The target is a MerR-family transcriptional regulator from Bacillota, or possibly one domain of it. Its site is a long, mostly helical surface where hydrophobic side chains lie among lysines and acidic residues.

Target sequence: MLRSEIQKETGLTRKAIEYYEDKGLINPQKSENGYRDYSIKDLEILKKVSIFRKLGMSISDIYQCISSGGDSLSSVLRKKQHQLDLDEKRKVILEMIVKGESNELINEKVSLLEMEETI

The starting design is a 94-residue minibinder that meets this surface with two helices: NMQQLLQQILKTIREQKKTLAKITALFKMIDRLFAEAIKLVQKGDKKGAKQVRKMIRKLEKKLERLMKKFKKLEKKHKKQEKKFNHHHHHHHHQ

The predicted pose of the binder on its target:
């Protein structure tokens, strides 16, 4: 794929694609003309980088995830889901306290949350 | 009051969880389709690879909408947390 095609497919600027290439996130081959030939793999990486950036990851962290394989992205998403689960449970405990629920019920929920935080 | 603030925050967190689960499922589907497209190119089936890329583009439009929704929910959650923290600070330090 030519750079113009990859820009159309990704919505990325030329400067953004060159920046990611310079950082080693993609490694397109050069044709006989010296034009860059972007693979379907390069396209996949550029689209994944867009998602990771929207999730708040740095370029350095994205590079490490891509270098270690695709399982790293699933791990990032699972960690974010786990943090949301913990945030919900913390707010449920706060709601129980504000409502005046019994200390026994509150302590049970706190103990369960502490166990989940170690996983 | 604090109960209303907490219920608003919980509703937002639950919406974030649902949206993130959909994002994760779509991402896994797109990932498998990319792997299929790469295999079709390696076999020389450029027409098959093009059809798979069309499917990917359709799922990516849906993923983009969900990512925008998730960002809006994150901003809403941050505002609610700031409001809760200011309310809590004023009532417990006086």

All structures, and all gains, losses and ties in binding, are computed rather than measured. Each mutant is made from the best binder so far, called the template, and compared with it.

## Binder position 9

Isoleucine 9 to leucine alters a first-helix residue resting against target Lys91. No effect on affinity is expected, and the template stays. Leu9 keeps the contact and binder Leu6 joins it, suggesting that either isomer suits the lysine's hydrocarbon stem.

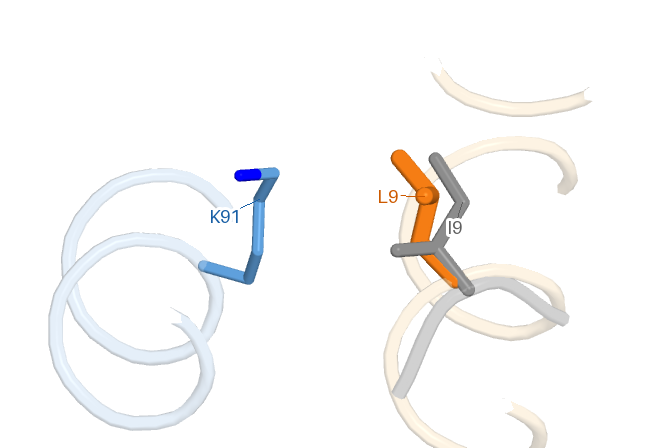
Isoleucine 9 to leucine beside target Lys91, with the old side chain gray, the new one orange and the target blue. Here and below, any dashes link polar atoms that lie close in one sampled model; only those that persist from model to model count as bonds in the text.

## Binder positions 20, 31 and 60

This mutant combines leucine 20 to valine, aspartate 31 to isoleucine and glutamate 60 to methionine. Leu20 lies against target Lys80 and Gln81, while Asp31 and Glu60 form salt bridges with target Lys48 and Lys47, respectively. The substitutions reduce predicted affinity and are dropped. Met60 reaches target Ile51 and Lys54, but Val20 and Ile31 hardly engage, so looser packing may contribute.

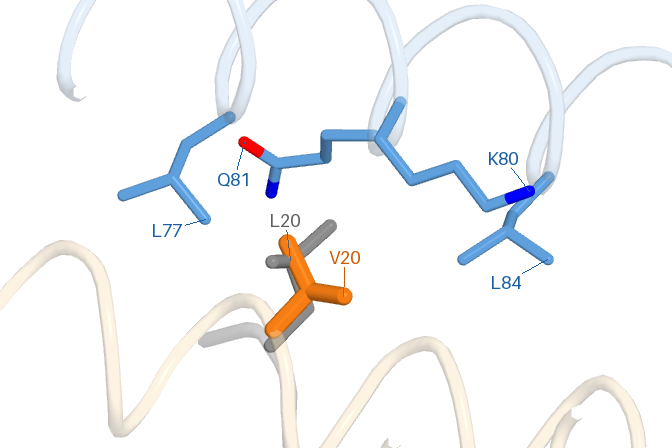
Leucine 20 to valine near target Leu77, Lys80, Gln81 and Leu84, with the old binder overlaid on the new pose.

## Binder positions 3, 17 and 70

Glutamine 3 to histidine accompanies lysine 17 to alanine and phenylalanine 70 to leucine. Gln3 touches target Val98, Lys17 bridges to target Asp85 and Glu88, and Phe70 covers target Lys80 and Leu84. Carrying these, the binder is predicted to bind like the template, which is retained. The bridges and Phe70's packing disappear, perhaps offset by new contacts such as His3's hydrogen bond to target Glu95.

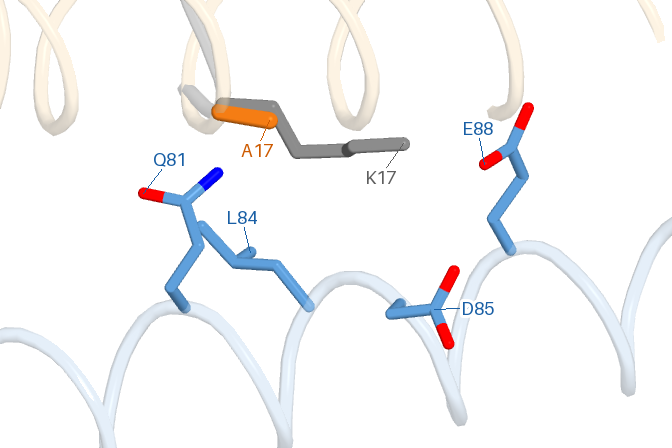
Lysine 17 to alanine among target Gln81, Leu84, Asp85 and Glu88.

## Binder positions 3, 53 and 71

The substitutions are glutamine 3 to glutamate, arginine 53 to leucine and lysine 71 to asparagine. Gln3 meets target Val98, Lys71 meets target Lys54, and Arg53 touches target Met1 and Ile40 while pairing with Glu9. All told, the mutant is expected to bind no differently and is not kept. Of these contacts only Leu53's with target Ile40 stays firm, so the others appear dispensable here.

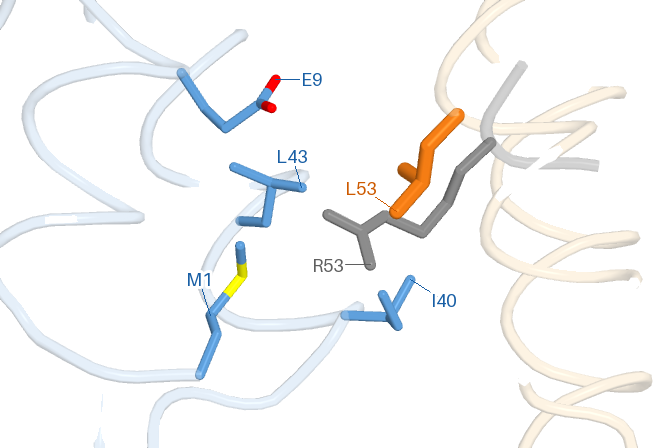
Arginine 53 to leucine near target Met1, Glu9 and Ile40.

## Binder positions 17, 20 and 81

Lysine 17 to glutamate, leucine 20 to arginine and glutamate 81 to isoleucine each alter charge. Lys17 pairs with target Asp85 and Glu88, Leu20 touches target Lys80 and Gln81, and Glu81 pairs with target Lys91. The thing to know is that this set greatly weakens the predicted interaction, and it is discarded. No reliable pose emerges, though repulsion between like charges at positions 17 and 20 is a plausible cause.

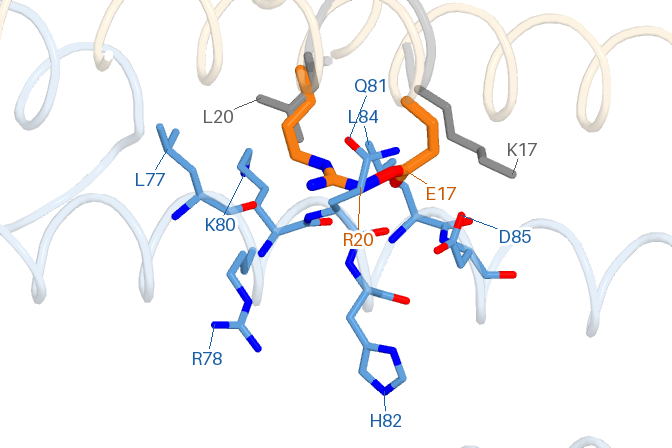
Leucine 20 to arginine and lysine 17 to glutamate, overlaid on the earlier pose near target Lys80, Gln81 and Asp85.

## Binder position 20

Leucine 20 to asparagine puts a polar amide where leucine meets target Lys80 and Gln81. The predicted effect on affinity is neutral, so leucine stays. Asn20 hydrogen-bonds to target Gln81 and the backbone of target Leu77, which probably makes up for its smaller hydrophobic surface.

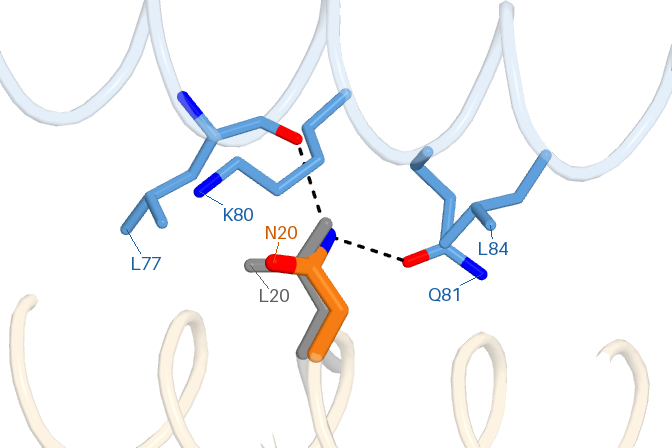
Leucine 20 to asparagine among target Leu77, Lys80 and Gln81.

## Binder position 63

Leucine 63 to valine shortens a second-helix side chain touching target Ile51. The substitution is neutral with respect to computed affinity and is not adopted. Val63 makes no lasting contact with the target, suggesting that this packing contributes little.

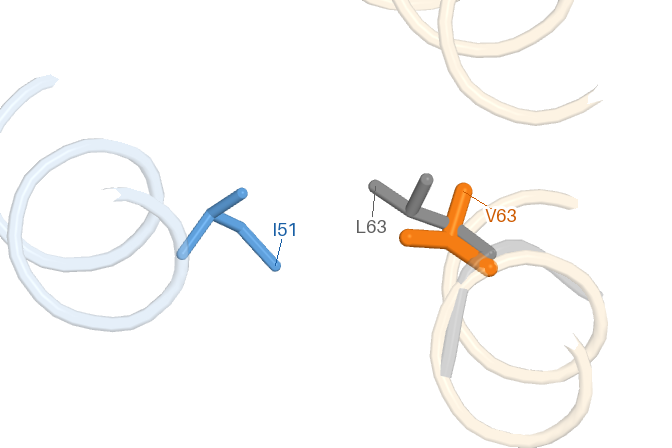
Leucine 63 to valine beside target Ile51.

## Binder positions 2, 21 and 53

Methionine 2 to tryptophan joins alanine 21 to histidine and arginine 53 to histidine. Met2 has no stable partner, Ala21 grazes target Gln81, and Arg53 engages target Met1, Glu9 and Ile40. With these, the binder is predicted to bind worse than the template, which stands. Trp2 gains target Val98 and His21 hydrogen-bonds to target Gln81, while His53 nearly disengages. Since the Glu9 bridge is lost without penalty in the Leu53 mutant, the cause is uncertain.

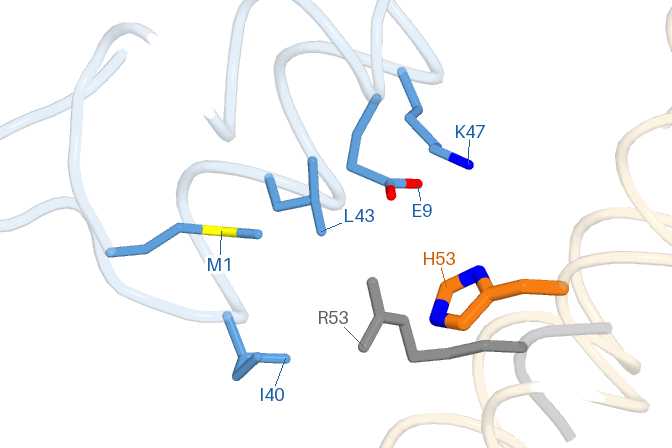
Arginine 53 to histidine near target Met1, Glu9, Ile40 and Lys47.

## Binder positions 13, 17 and 57

Isoleucine 13 to phenylalanine, lysine 17 to histidine and arginine 57 to tyrosine introduce rings opposite acids. Ile13 rests on target Asp87 and Glu88, Lys17 pairs with target Asp85 and Glu88, and Arg57 with target Glu9. Overall, the mutant is modelled as binding far more weakly and is dropped. Its placement is uncertain, but crowding and lost charge pairing could both contribute.

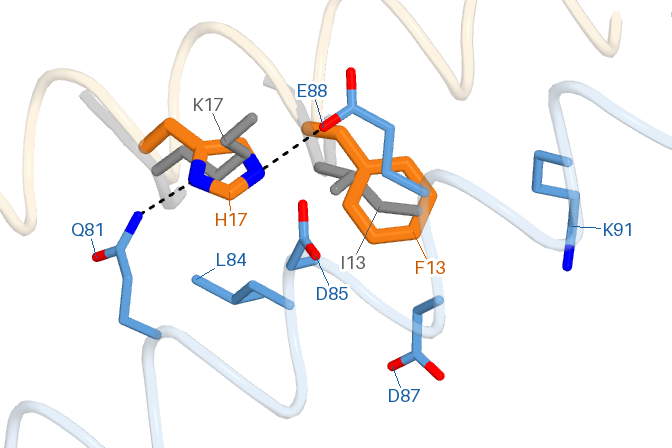
Lysine 17 to histidine and isoleucine 13 to phenylalanine near target Asp85, Asp87 and Glu88.

## Binder position 60

Glutamate 60 to serine shrinks the second-helix residue that forms a salt bridge with target Lys47. The point to note is that it strengthens the predicted interaction, and the mutant becomes the template. Ser60 hydrogen-bonds to that lysine, binder Ile56 settles against it, and binder Phe27 gains target Leu77. The smaller side chain may let the helices seat more snugly.

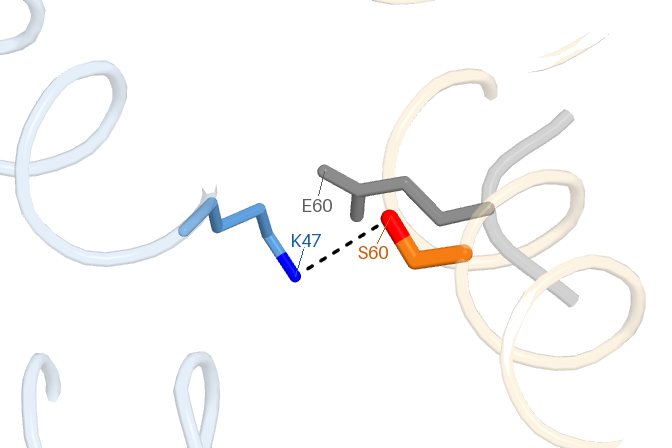
Glutamate 60 to serine beside target Lys47.

## Binder positions 31, 34 and 41

Aspartate 31 to phenylalanine, phenylalanine 34 to tyrosine and valine 41 to glutamate all fall in the first helix. Asp31 pairs with target Lys48, Phe34 nestles among target Ile40, Leu43, Glu44 and Lys47, and Val41 brushes target Ile40. The expected effect on affinity is detrimental, so none is kept. Phe31 rests on target Lys48, Glu41 is unengaged, and Tyr34 retains only target Glu44, perhaps because its hydroxyl fits poorly.

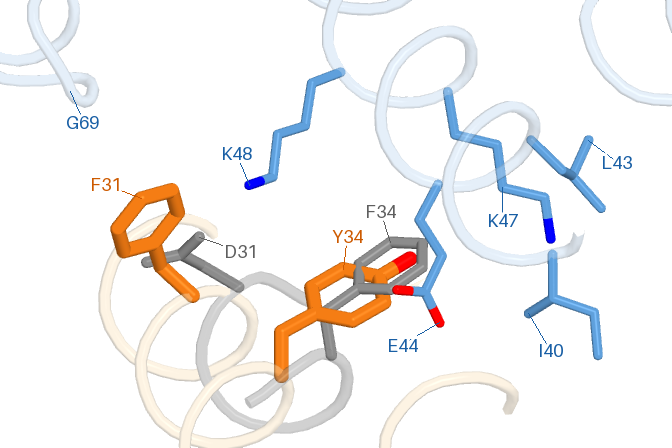
Phenylalanine 34 to tyrosine and aspartate 31 to phenylalanine near target Ile40, Glu44 and Lys48.

## Binder positions 10, 13 and 38

Leucine 10 to histidine comes with isoleucine 13 to histidine and isoleucine 38 to leucine. Leu10 contacts target Glu88, Lys91 and Val92; Ile13, target Asp87 and Glu88; and Ile38, target Ile40 and Lys41. The substitutions sharply reduce predicted affinity and are set aside. The complex cannot be modelled with confidence, possibly because polar rings disrupt the first helix's hydrophobic stripe.

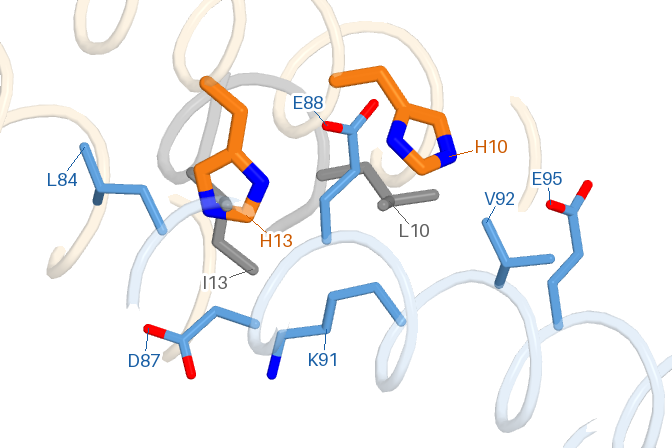
Isoleucine 13 to histidine and leucine 10 to histidine near target Glu88, Lys91 and Val92.

## Binder positions 9, 10 and 31

This mutant has isoleucine 9 to valine, leucine 10 to methionine and aspartate 31 to isoleucine. Ile9 touches target Lys91, Leu10 spans target Glu88, Lys91 and Val92, and Asp31 pairs with target Lys48. Carrying these, the binder is expected to bind worse than the template, which remains. Met10 loses target Glu88, and Ile31 touches target Lys48 without pairing its charge; either could matter.

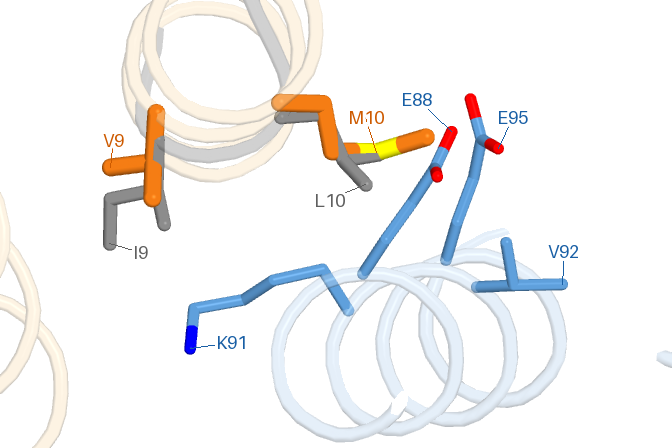
Leucine 10 to methionine and isoleucine 9 to valine near target Glu88, Lys91 and Val92.

## Binder positions 3, 34 and 38

Glutamine 3 to leucine accompanies phenylalanine 34 to tyrosine and isoleucine 38 to aspartate. In this template Gln3 touches target Lys99, while Phe34 and Ile38 cover target Ile40 and its neighbours. On balance, the mutant is predicted to bind more weakly and is dropped. Leu3 adds target Val98, but Tyr34 leaves target Ile40 and Asp38 only skims it. Uncovering that hydrophobic residue is a likely cost.

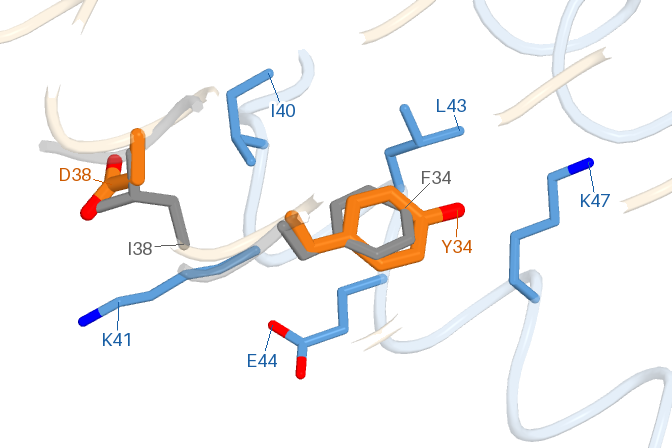
Phenylalanine 34 to tyrosine and isoleucine 38 to aspartate near target Ile40, Lys41 and Glu44.

## Binder position 77

Histidine 77 to arginine lengthens a second-helix residue that scarcely reaches target Asp87. The thing to know is that it leaves predicted binding unchanged, and histidine stays. Arg77 does form a salt bridge with that aspartate, but the cost of shedding water and ordering a flexible side chain may cancel the benefit.

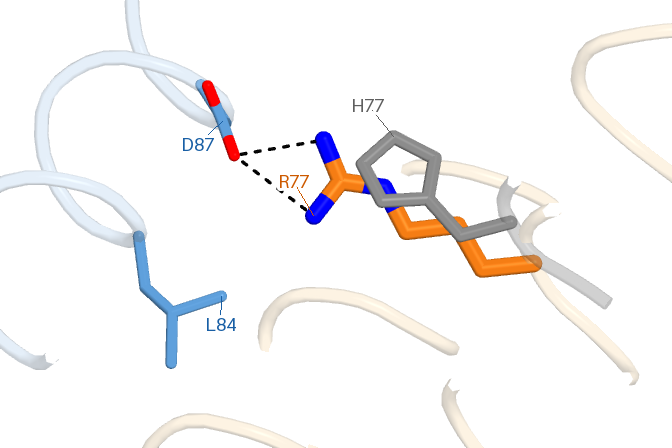
Histidine 77 to arginine beside target Leu84 and Asp87.

## Binder position 64

Glutamate 64 to lysine reverses a second-helix charge paired with target Lys54. The computed effect on affinity is detrimental, so glutamate stays. Lys64 makes only glancing contact, consistent with attraction giving way to repulsion.

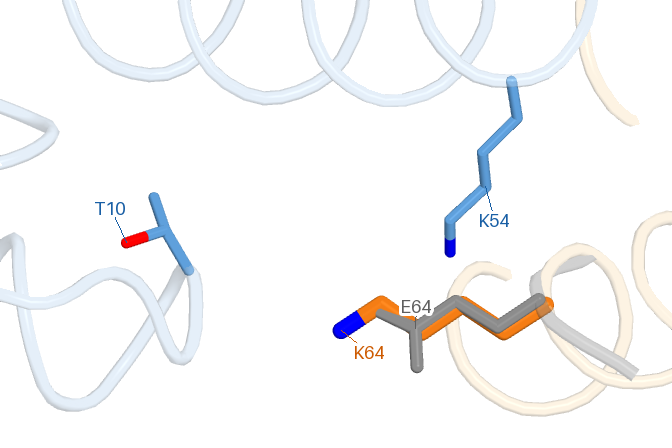
Glutamate 64 to lysine near target Thr10 and Lys54.

## Binder position 31

Aspartate 31 to phenylalanine, now alone, removes an acid that pairs with target Lys48 but sits near the like-charged target Glu44. The substitution reduces predicted affinity and is not kept. The ring lies against target Phe52, Gly69 and Gly70, while binder Arg53 loses target Met1 and Glu9 and binder Ile56 loses target Lys47. Accommodating the ring there may shift the second helix.

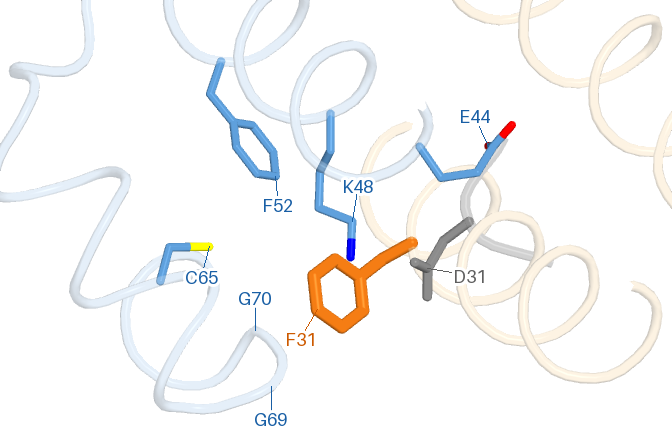
Aspartate 31 to phenylalanine among target Glu44, Lys48, Phe52, Gly69 and Gly70.

## Binder positions 31, 41 and 67

Aspartate 31 to phenylalanine is combined with valine 41 to glutamate and methionine 67 to isoleucine. Asp31 pairs with target Lys48, Val41 grazes target Ile40, and Met67 touches target Ile51 and Lys54. Carrying all three, the binder is predicted to bind better than the template and replaces it.

Phe31 now lies among target Glu44, Lys47, Lys48 and Ile51. Glu41 rests on target Ile40, and Ile67 on target Lys54 and Leu55. By giving up target Ile51, position 67 may make room for the ring, though no mutant isolates that effect.

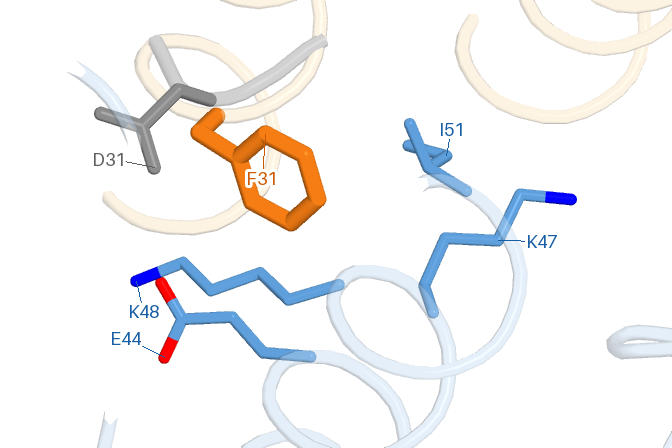
Aspartate 31 to phenylalanine among target Glu44, Lys47, Lys48 and Ile51.

## Binder position 3

Glutamine 3 to methionine changes a residue at the first helix's tip, against target Lys99. All told, the mutant is expected to bind no differently, and the template stays. Met3 adds target Glu95 and Val98 while binder Leu6 loses both, so the packing seems merely redistributed.

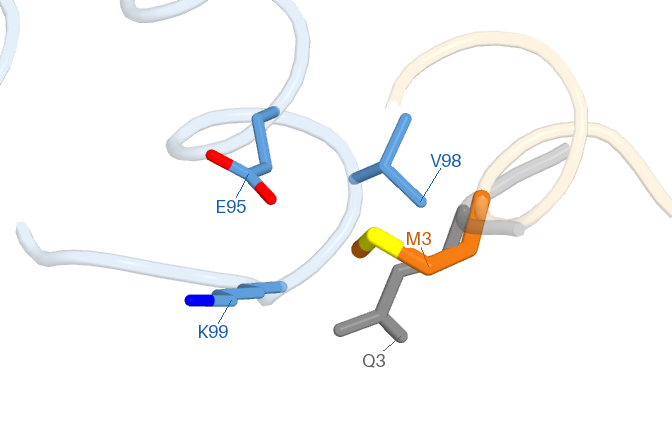
Glutamine 3 to methionine near target Glu95, Val98 and Lys99.

## The resulting design

The best design carries glutamate 60 to serine, aspartate 31 to phenylalanine, valine 41 to glutamate and methionine 67 to isoleucine. It is predicted to bind far better than the starting design, with a confidently modelled interface.

Final sequence: NMQQLLQQILKTIREQKKTLAKITALFKMIFRLFAEAIKLEQKGDKKGAKQVRKMIRKLSKKLERLIKKFKKLEKKHKKQEKKFNHHHHHHHHQ

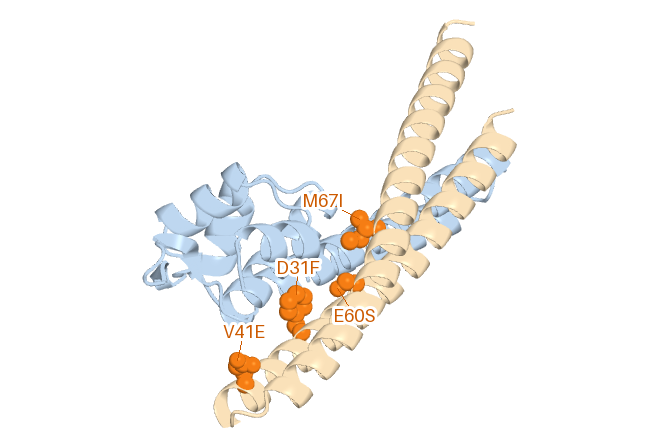
The final complex, with the target pale blue, the binder pale orange and side chains that differ from the start as orange spheres.

The predictions favor an aliphatic stripe on the binder's first helix, with Leu10 and Ile13 against the target's stretch from Asp87 to Val92. Farther along, they favor Phe34 and Ile38 over target Ile40. Every mutant that alters these four positions fares worse, although each carries several substitutions. Phenylalanine at 31 is favored only in company with Glu41 and Ile67, where it reaches target Ile51.

On the second helix, the clearest predicted preferences are a small, polar serine at 60 facing target Lys47 and an acid at 64 facing target Lys54. Binder positions 3, 9, 20, 63 and 77 each tolerate a substitution without gain, so an extra contact or salt bridge need not help. The predictions argue against lysine at 64 and, less directly, against tyrosine at 34, isoleucine at 31, rings at 10 or 13, and charges at 17 or 20 that match those of the neighbouring target residues.